A nanobody against the strands and tail of an RNA-binding protein

The surface covered by this nanobody consisted of several strands of the target, an RNA-binding protein, together with the loop that forms the tail of the sequence shown. Every structure and binding effect described here came from computation, not measurement, and may be mistaken.

Target sequence: MQLLISNLPVDTSNEDVLQLLTEQLGAPAPVEVKVEAGDAGRNAIAYIRYPADTPATLGKVLDDKISGLHYKGHDLDAAVTHNFKD

Starting nanobody: EVQLVESGGGLVQPGGSLRLSCAASGFTFPRVESGWFRQAPGQEREFVAAIDLVFGDTDYSDSAEGRFTISRDNAKNTVYLQMNSLKPEDTGVYFCARRLLTRSGRLYDVWGQGTQVTVSS

Modelled complex:
């Protein structure tokens, strides 16, 4: 299961994303996090990978909690990705 | 507006090889997933291979596993399908697809126009 978080502050680190997920939202630790500069360079995008056997309900819950969440002056968005094989 | 252009198709003998390319133009962020599908005449479009554009993970159909390799060059905004040990049953139109995110946070897919692959004596 893969999760995207958009509109993060431009200086957001991998550790910031881990703390947001695990400490603030109570989610399990992801397998991997990558943070890249967002569109127009005024924000950041986090790409979060969870194990393939992660329950679909976790993705739904995180999307619901993150979308519209106010975080360090930014209103976040999230999306759960589904791969083409499925 | 994102556009995908496939190339590299053609006529090849059984046992031969082809390399398909899918060049993306326009604004393609965020980087999510790209894939290859194929359709033979009278058949439904079927999954061939996919690659995660961020983490590099790959998936293959049973028919592609061990013979085809999907890869990416993010700098060229291009995804490849290396097809080896081609068989007549691999004949069809090969389409690339890319999964993108709208500004409203919804995922959507963009499709290329396809490239013909014919495996015949």
């Amino acid at each position: 299961m893969q999760l995207l978080i958009s509109n993060l502050p431009v200086d957001t680190s991998n550790e910031d994303v881990l703390q947001l997920l695990t400490e603030q939202l109570g989610a399990p630790a992801p397998v991997e996090v990558k943070v890249e500069a967002g569109d127009a360079g005024r924000n950041a995008i986090a790409y979060i990978r969870y194990p393939a056997d992660t329950p679909a309900t976790l993705g739904k819950v995180l999307d619901d909690k993150i979308s519209g969440l106010h975080y360090k002056g930014h209103d976040l968005d999230a999306a759960v990705t589904h791969n083409f094989k499925d | 507006e994102v556009q995908l252009v496939e190339s590299g198709g053609g006529l090849v003998q059984p046992g031969g090889s082809l390399r398909l390319s899918c060049a993306a133009s326009g604004f393609t962020f965020p980087r999510v997933e790209s894939g290859w599908f194929r359709q033979a005449p009278g058949q439904e479009r079927e999954f061939v291979a996919a690659i995660d554009l961020v983490f590099g993970d790959t998936d293959y159909s049973d028919s592609a596993e061990g013979r085809f390799t999907i890869s990416r060059d993010n700098a060229k905004n291009t995804v490849y399908l290396q097809m080896n040990s081609l068989k007549p049953e691999d004949t069809g139109v090969y389409f690339c697809a890319r999964r993108l995110l709208t500004r409203s946070g919804r995922l959507y897919d963009v499709w290329g126009q396809g490239t013909q692959v014919t495996v015949s004596s």

Residues are numbered sequentially along each chain, not by an antibody scheme, and belong to the binder unless assigned to the target. At the start, F55 in CDR2 lay across the strands, and D57 formed a salt bridge with target R49. In the tail, target F84 was surrounded by the binder's E33, F37, F47, A50, A97, R99 and D109. Each candidate was built from the best design so far and compared with it.

The first candidate, V54→I + R99→K + D109→L, was predicted to strengthen binding. In CDR2, I54 still rested on target K34 and Y47, without the earlier backbone hydrogen bond. In CDR3, K99 exchanged a hydrogen bond to the backbone of target H82 for bonds to target N83 and the T81 backbone. L109 put a hydrophobic side chain against target F84 where an acid had been, plausibly a better match for the ring. The separate contributions were unknown, and all three were carried forward.

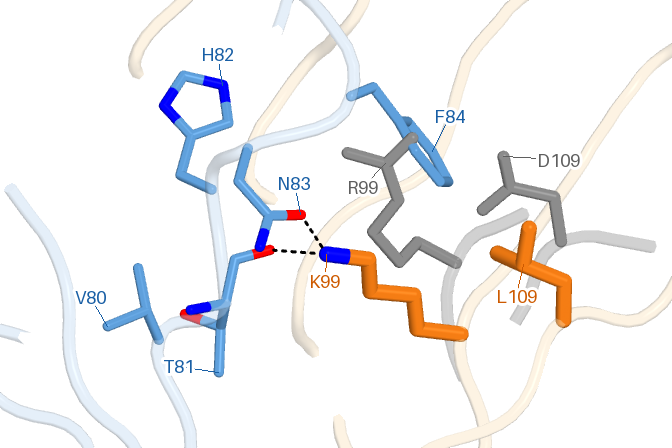
R99→K and D109→L near target V80 to F84, with old side chains in gray, new ones in orange and target residues in blue. Here and below, any dashes link polar atoms that lie close in one sampled model; only those that persist from model to model count as bonds in the text.

Y108→A left predicted binding essentially unchanged. Neither side chain at this CDR3 position made lasting contact with the target, so the ring probably added little. The replacement was not kept.

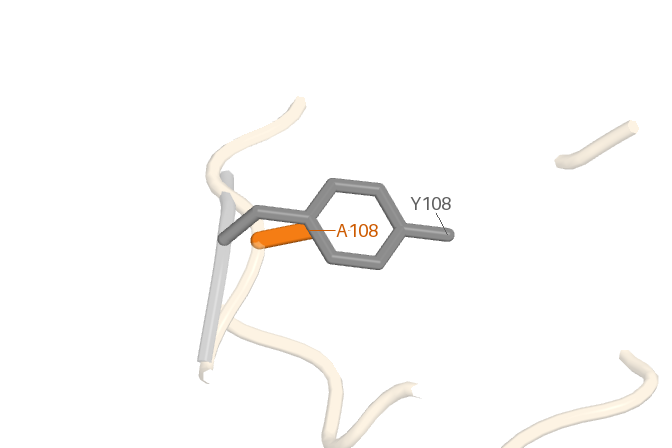
Y108→A, with no target residue close enough to be drawn.

A97→W was predicted to weaken binding greatly. The alanine at the base of CDR3 had touched target F84, whereas tryptophan found no stable contact. E33 and K99 also lost hydrogen bonds to the backbone of the target's tail, despite gains along the strands. The indole was probably too large for this space, and alanine stayed.

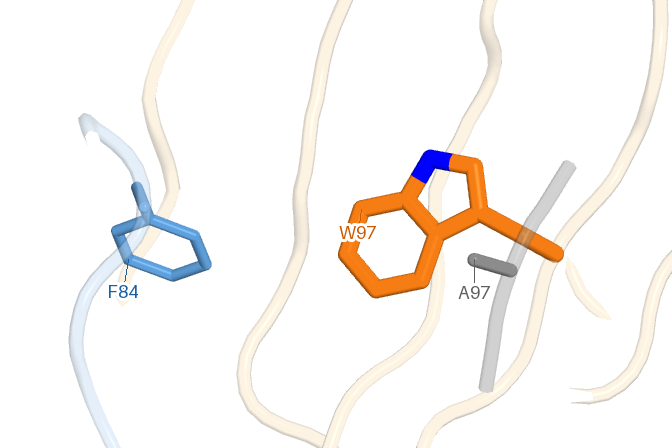
A97→W beside target F84.

With A50→I, binding was predicted to weaken sharply. This CDR2 residue now touched target N83 as well as F84, but E33 lost contact with target H82, and D59 with target K85. The branched side chain may have nudged the tail out of place, so an added contact need not be a gain. A50 was retained.

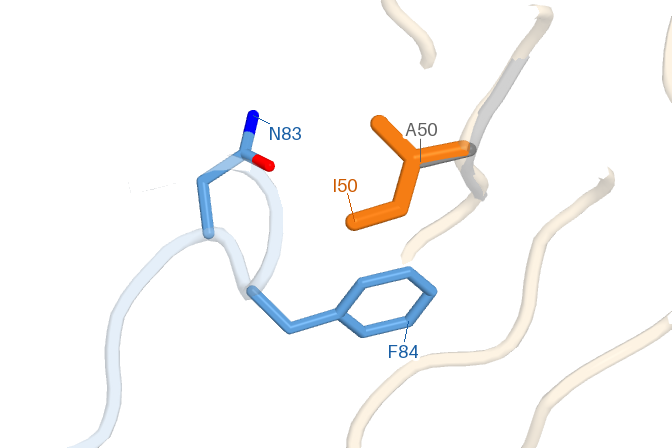
A50→I near target N83 and F84, with the old binder laid onto the new pose.

The candidate F29→I + L109→F was predicted to weaken binding. In CDR1, F29 had lain against target G38 and I45, while isoleucine only grazed that region. F109 still met target F84, but K99 lost its bond to the backbone of target T81. Lost packing or crowding near the tail could have been responsible, and neither replacement was kept.

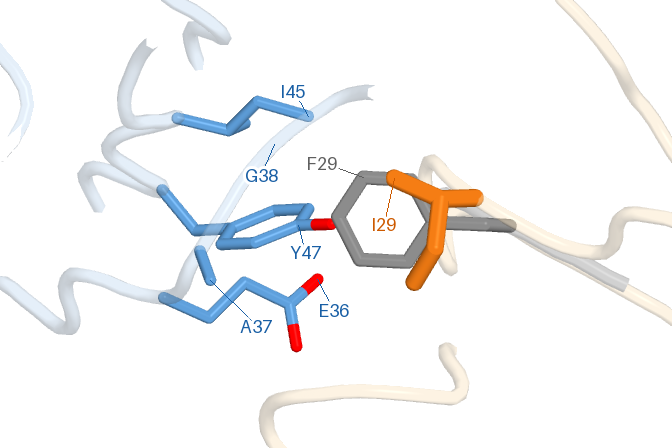
F29→I near target E36, A37, G38, I45 and Y47.

K99→R, a return to the starting residue, was predicted to strengthen binding. Arginine gave up lysine's hydrogen bonds to target T81 and N83, stayed against target F84 and formed a salt bridge with target D86. Its longer reach and broad charged group may suit this site. The earlier gain therefore probably came from I54, L109 or both. This became the best design so far.

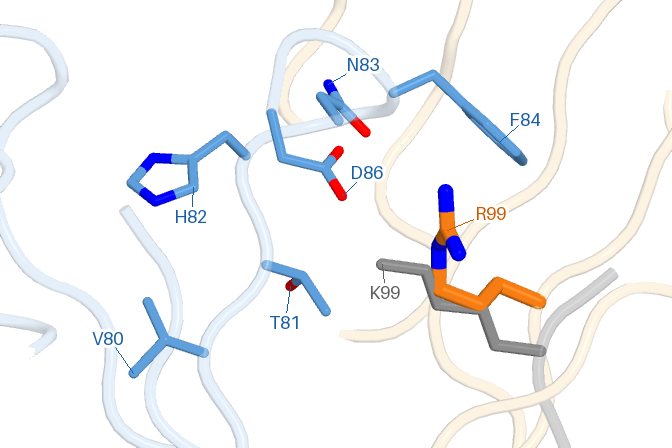
K99→R near target T81, N83, F84 and D86.

R106→K made no appreciable difference to predicted binding. It preserved the charge at a CDR3 position that had no lasting target contact with either side chain. R106 remained.

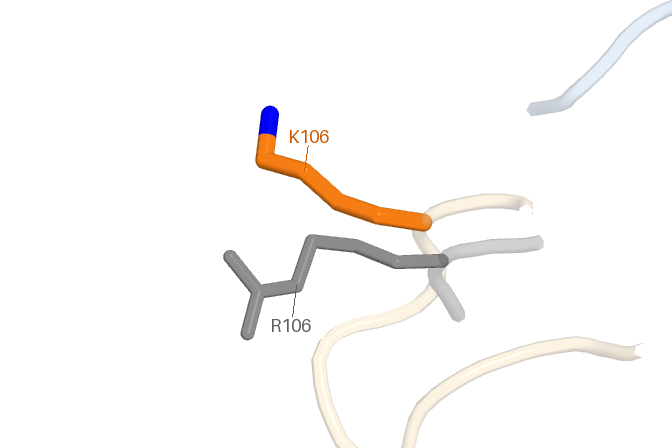
R106→K, with no target residue near enough to appear.

Together, R31→Q + D52→N were predicted to strengthen binding. In CDR1, R31 had only brushed target Y47, and glutamine made no stable contact. In CDR2, N52 kept the backbone hydrogen bond with target N83 and added a bond to target Q2. An amide can donate as well as accept hydrogen bonds, which may suit these neutral polar partners, although neither replacement was tested alone. L101 also took over from P30 against target I45. Both replacements were carried forward.

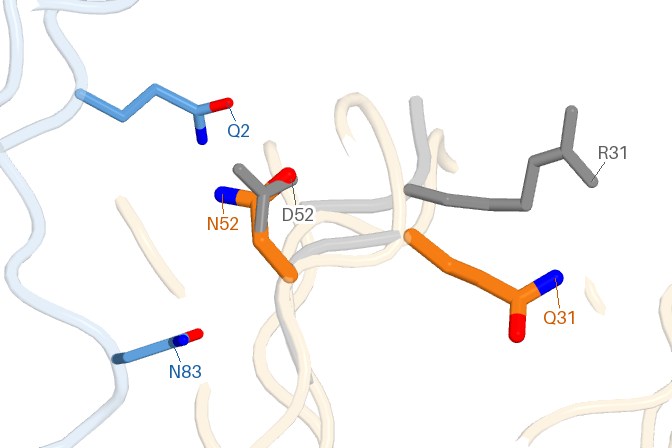
D52→N and R31→Q, shown with target Q2 and N83.

A50→Y + F55→I + L109→S was predicted to weaken binding severely. No reliable bound arrangement emerged, so there were no new contacts to explain the result. The replacements enlarged a small residue beside the target's tail, removed the ring lying across the strands and made a partner of target F84 polar. Any of these could have hurt, and all were dropped.

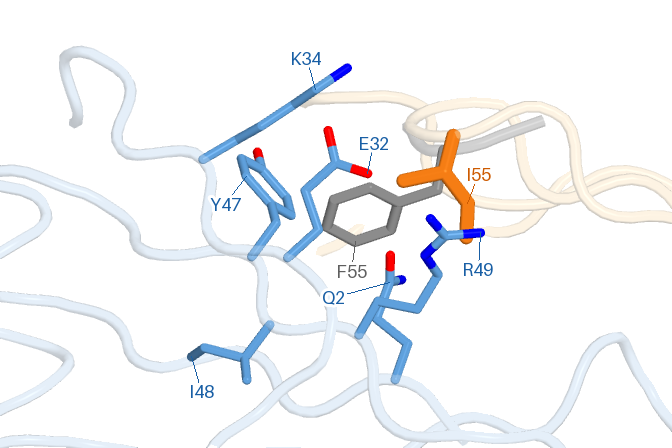
F55→I laid onto the earlier design's pose, among target Q2, E32, K34, Y47, I48 and R49.

For V32→I + L107→P + L109→D, the prediction was weaker binding. In CDR1, I32 only skimmed target L4, against which valine had packed. In CDR3, P107 kept target A79 but traded target T81 for L4, and D109 returned a charge to the side of target F84. E33 also lost bonds to target T81 and N83. Proline's backbone constraint and the acid beside the ring were both plausible causes. The candidate was set aside.

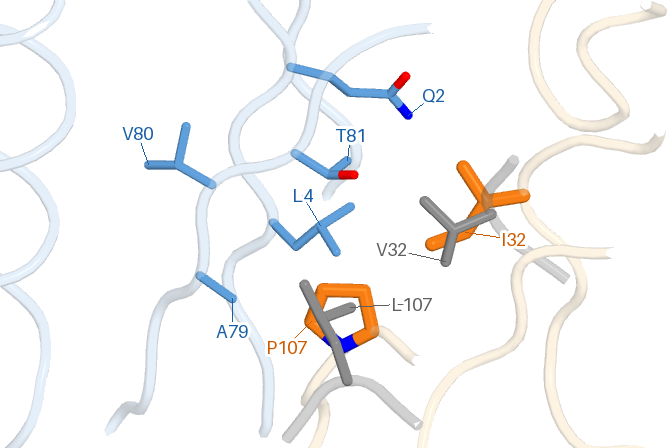
L107→P and V32→I near target Q2, L4, A79, V80 and T81.

On its own, E33→M was predicted to weaken binding greatly. Methionine at this CDR1 position still touched target T81, N83 and F84, but lacked glutamate's hydrogen bonds to target T81 and to the backbone of the other two. N52 and D57 lost backbone bonds with target N83 as well. Filling the space was apparently not enough: the carboxylate probably held the tail in position. E33 stayed.

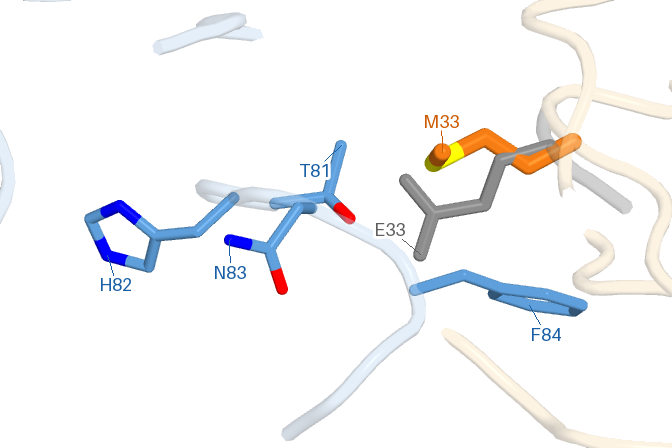
E33→M beside target T81, H82, N83 and F84.

F55→R + D57→E gave much weaker predicted binding. Arginine formed salt bridges with target E32 and E36, but sat near the positive target K34 and lost much of phenylalanine's broad packing. E57 lost the bridge to target R49 and lay near the negative target E32. The whole binder shifted. The new charge pairs seemingly could not offset the lost fit and the repulsions, and the candidate was discarded.

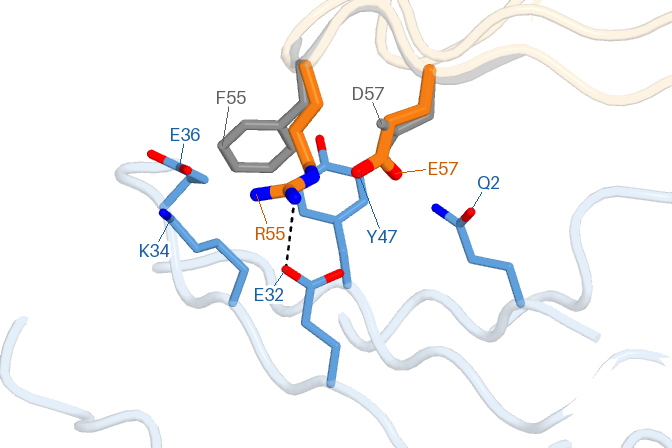
F55→R and D57→E near target Q2, E32, K34, E36 and Y47, with the old binder laid onto the new pose.

Predicted binding stayed about level with T58→I + R103→S. Position 58 in CDR2 had little contact to lose. In CDR3, serine gave up arginine's salt bridge with target D39, which suggested that this bridge contributed little. E33 also parted from target T81 without evident cost, hinting that its bonds to the tail's backbone mattered more. Neither replacement was adopted.

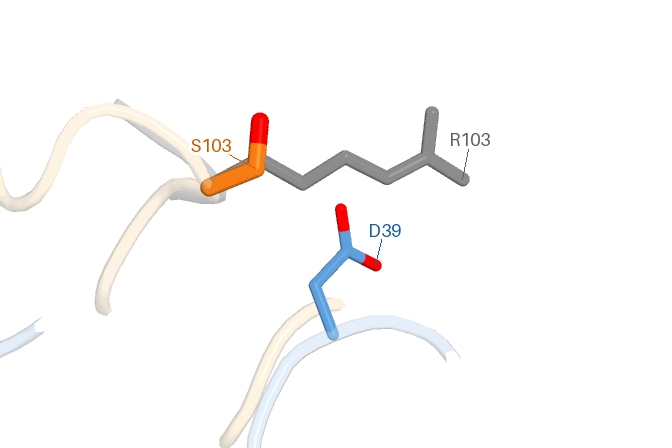
R103→S beside target D39.

V32→I + R103→S was predicted neither to strengthen nor to weaken binding noticeably. I32 rested on target L4 and Y47, and the bridge to target D39 was again lost. Isoleucine thus seemed tolerable, making P107 or D109 the likelier cause of the earlier loss involving I32. The best design so far was unchanged.

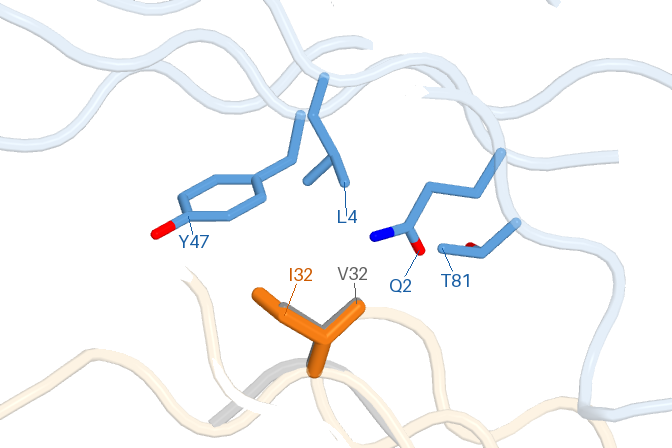
V32→I near target Q2, L4, Y47 and T81.

The combination V32→T + D57→R + S104→F was predicted to weaken binding by a wide margin. T32 made only glancing contact with target L4 and Y47, and position 104 in CDR3 hardly reached target D77 before or after. R57 placed a positive charge against target R49, turning an attraction into a repulsion, while E33 lost bonds to target T81 and N83. The charge reversal was the likeliest cause, though it was not isolated. None of the three was kept.

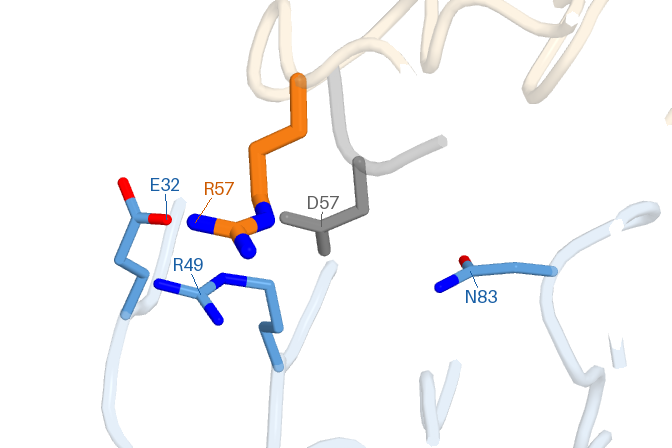
D57→R near target E32, R49 and N83.

N52→H + G105→Y was predicted to weaken binding. Histidine touched target Q2 but lost asparagine's hydrogen bonds with target Q2 and N83. In CDR3, where glycine had scarcely met the surface, tyrosine lay against target S6, N7 and D77 and hydrogen-bonded to target N43. The lost bonds at position 52, or the loss of glycine's flexibility, may have outweighed those additions. The pair was not retained.

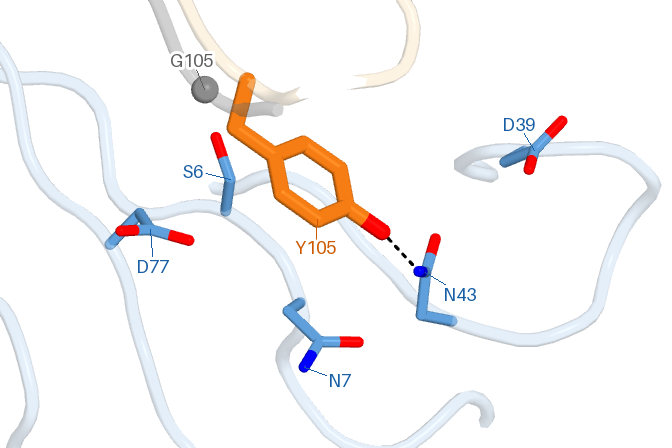
G105→Y near target S6, N7, D39, N43 and D77.

The best design overall carried R31→Q + D52→N + V54→I + D109→L, with arginine restored at position 99. It was predicted to bind much more strongly than the starting nanobody, and its interface was modelled with confidence.

Final nanobody: EVQLVESGGGLVQPGGSLRLSCAASGFTFPQVESGWFRQAPGQEREFVAAINLIFGDTDYSDSAEGRFTISRDNAKNTVYLQMNSLKPEDTGVYFCARRLLTRSGRLYLVWGQGTQVTVSS

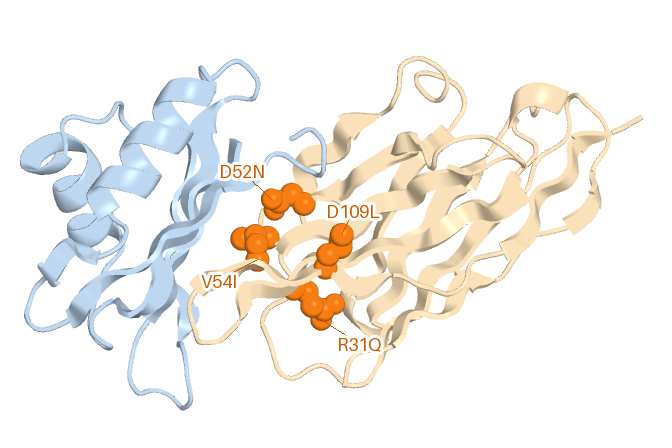
The whole final complex, with the target in pale blue, the binder in pale orange and side chains that differ from the start as orange spheres.

Against this target, the predictions favored a snug, largely hydrophobic pocket for target F84, lined by the binder's F37, F47, A97 and L109. They favored small side chains at positions 50 and 97, glutamate at 33 to hydrogen-bond to the tail's backbone, and arginine at 99 to reach target D86. On the strands, where the evidence came from combined replacements, they favored an aromatic ring at 55, aspartate at 57 opposite target R49, asparagine at 52 and an aliphatic residue at 54. Positions 58, 103, 106 and 108 tolerated the replacements tried. The predictions argued against adding bulk beside the tail, removing the hydrogen-bonding group at 33 and placing like charges together across the interface.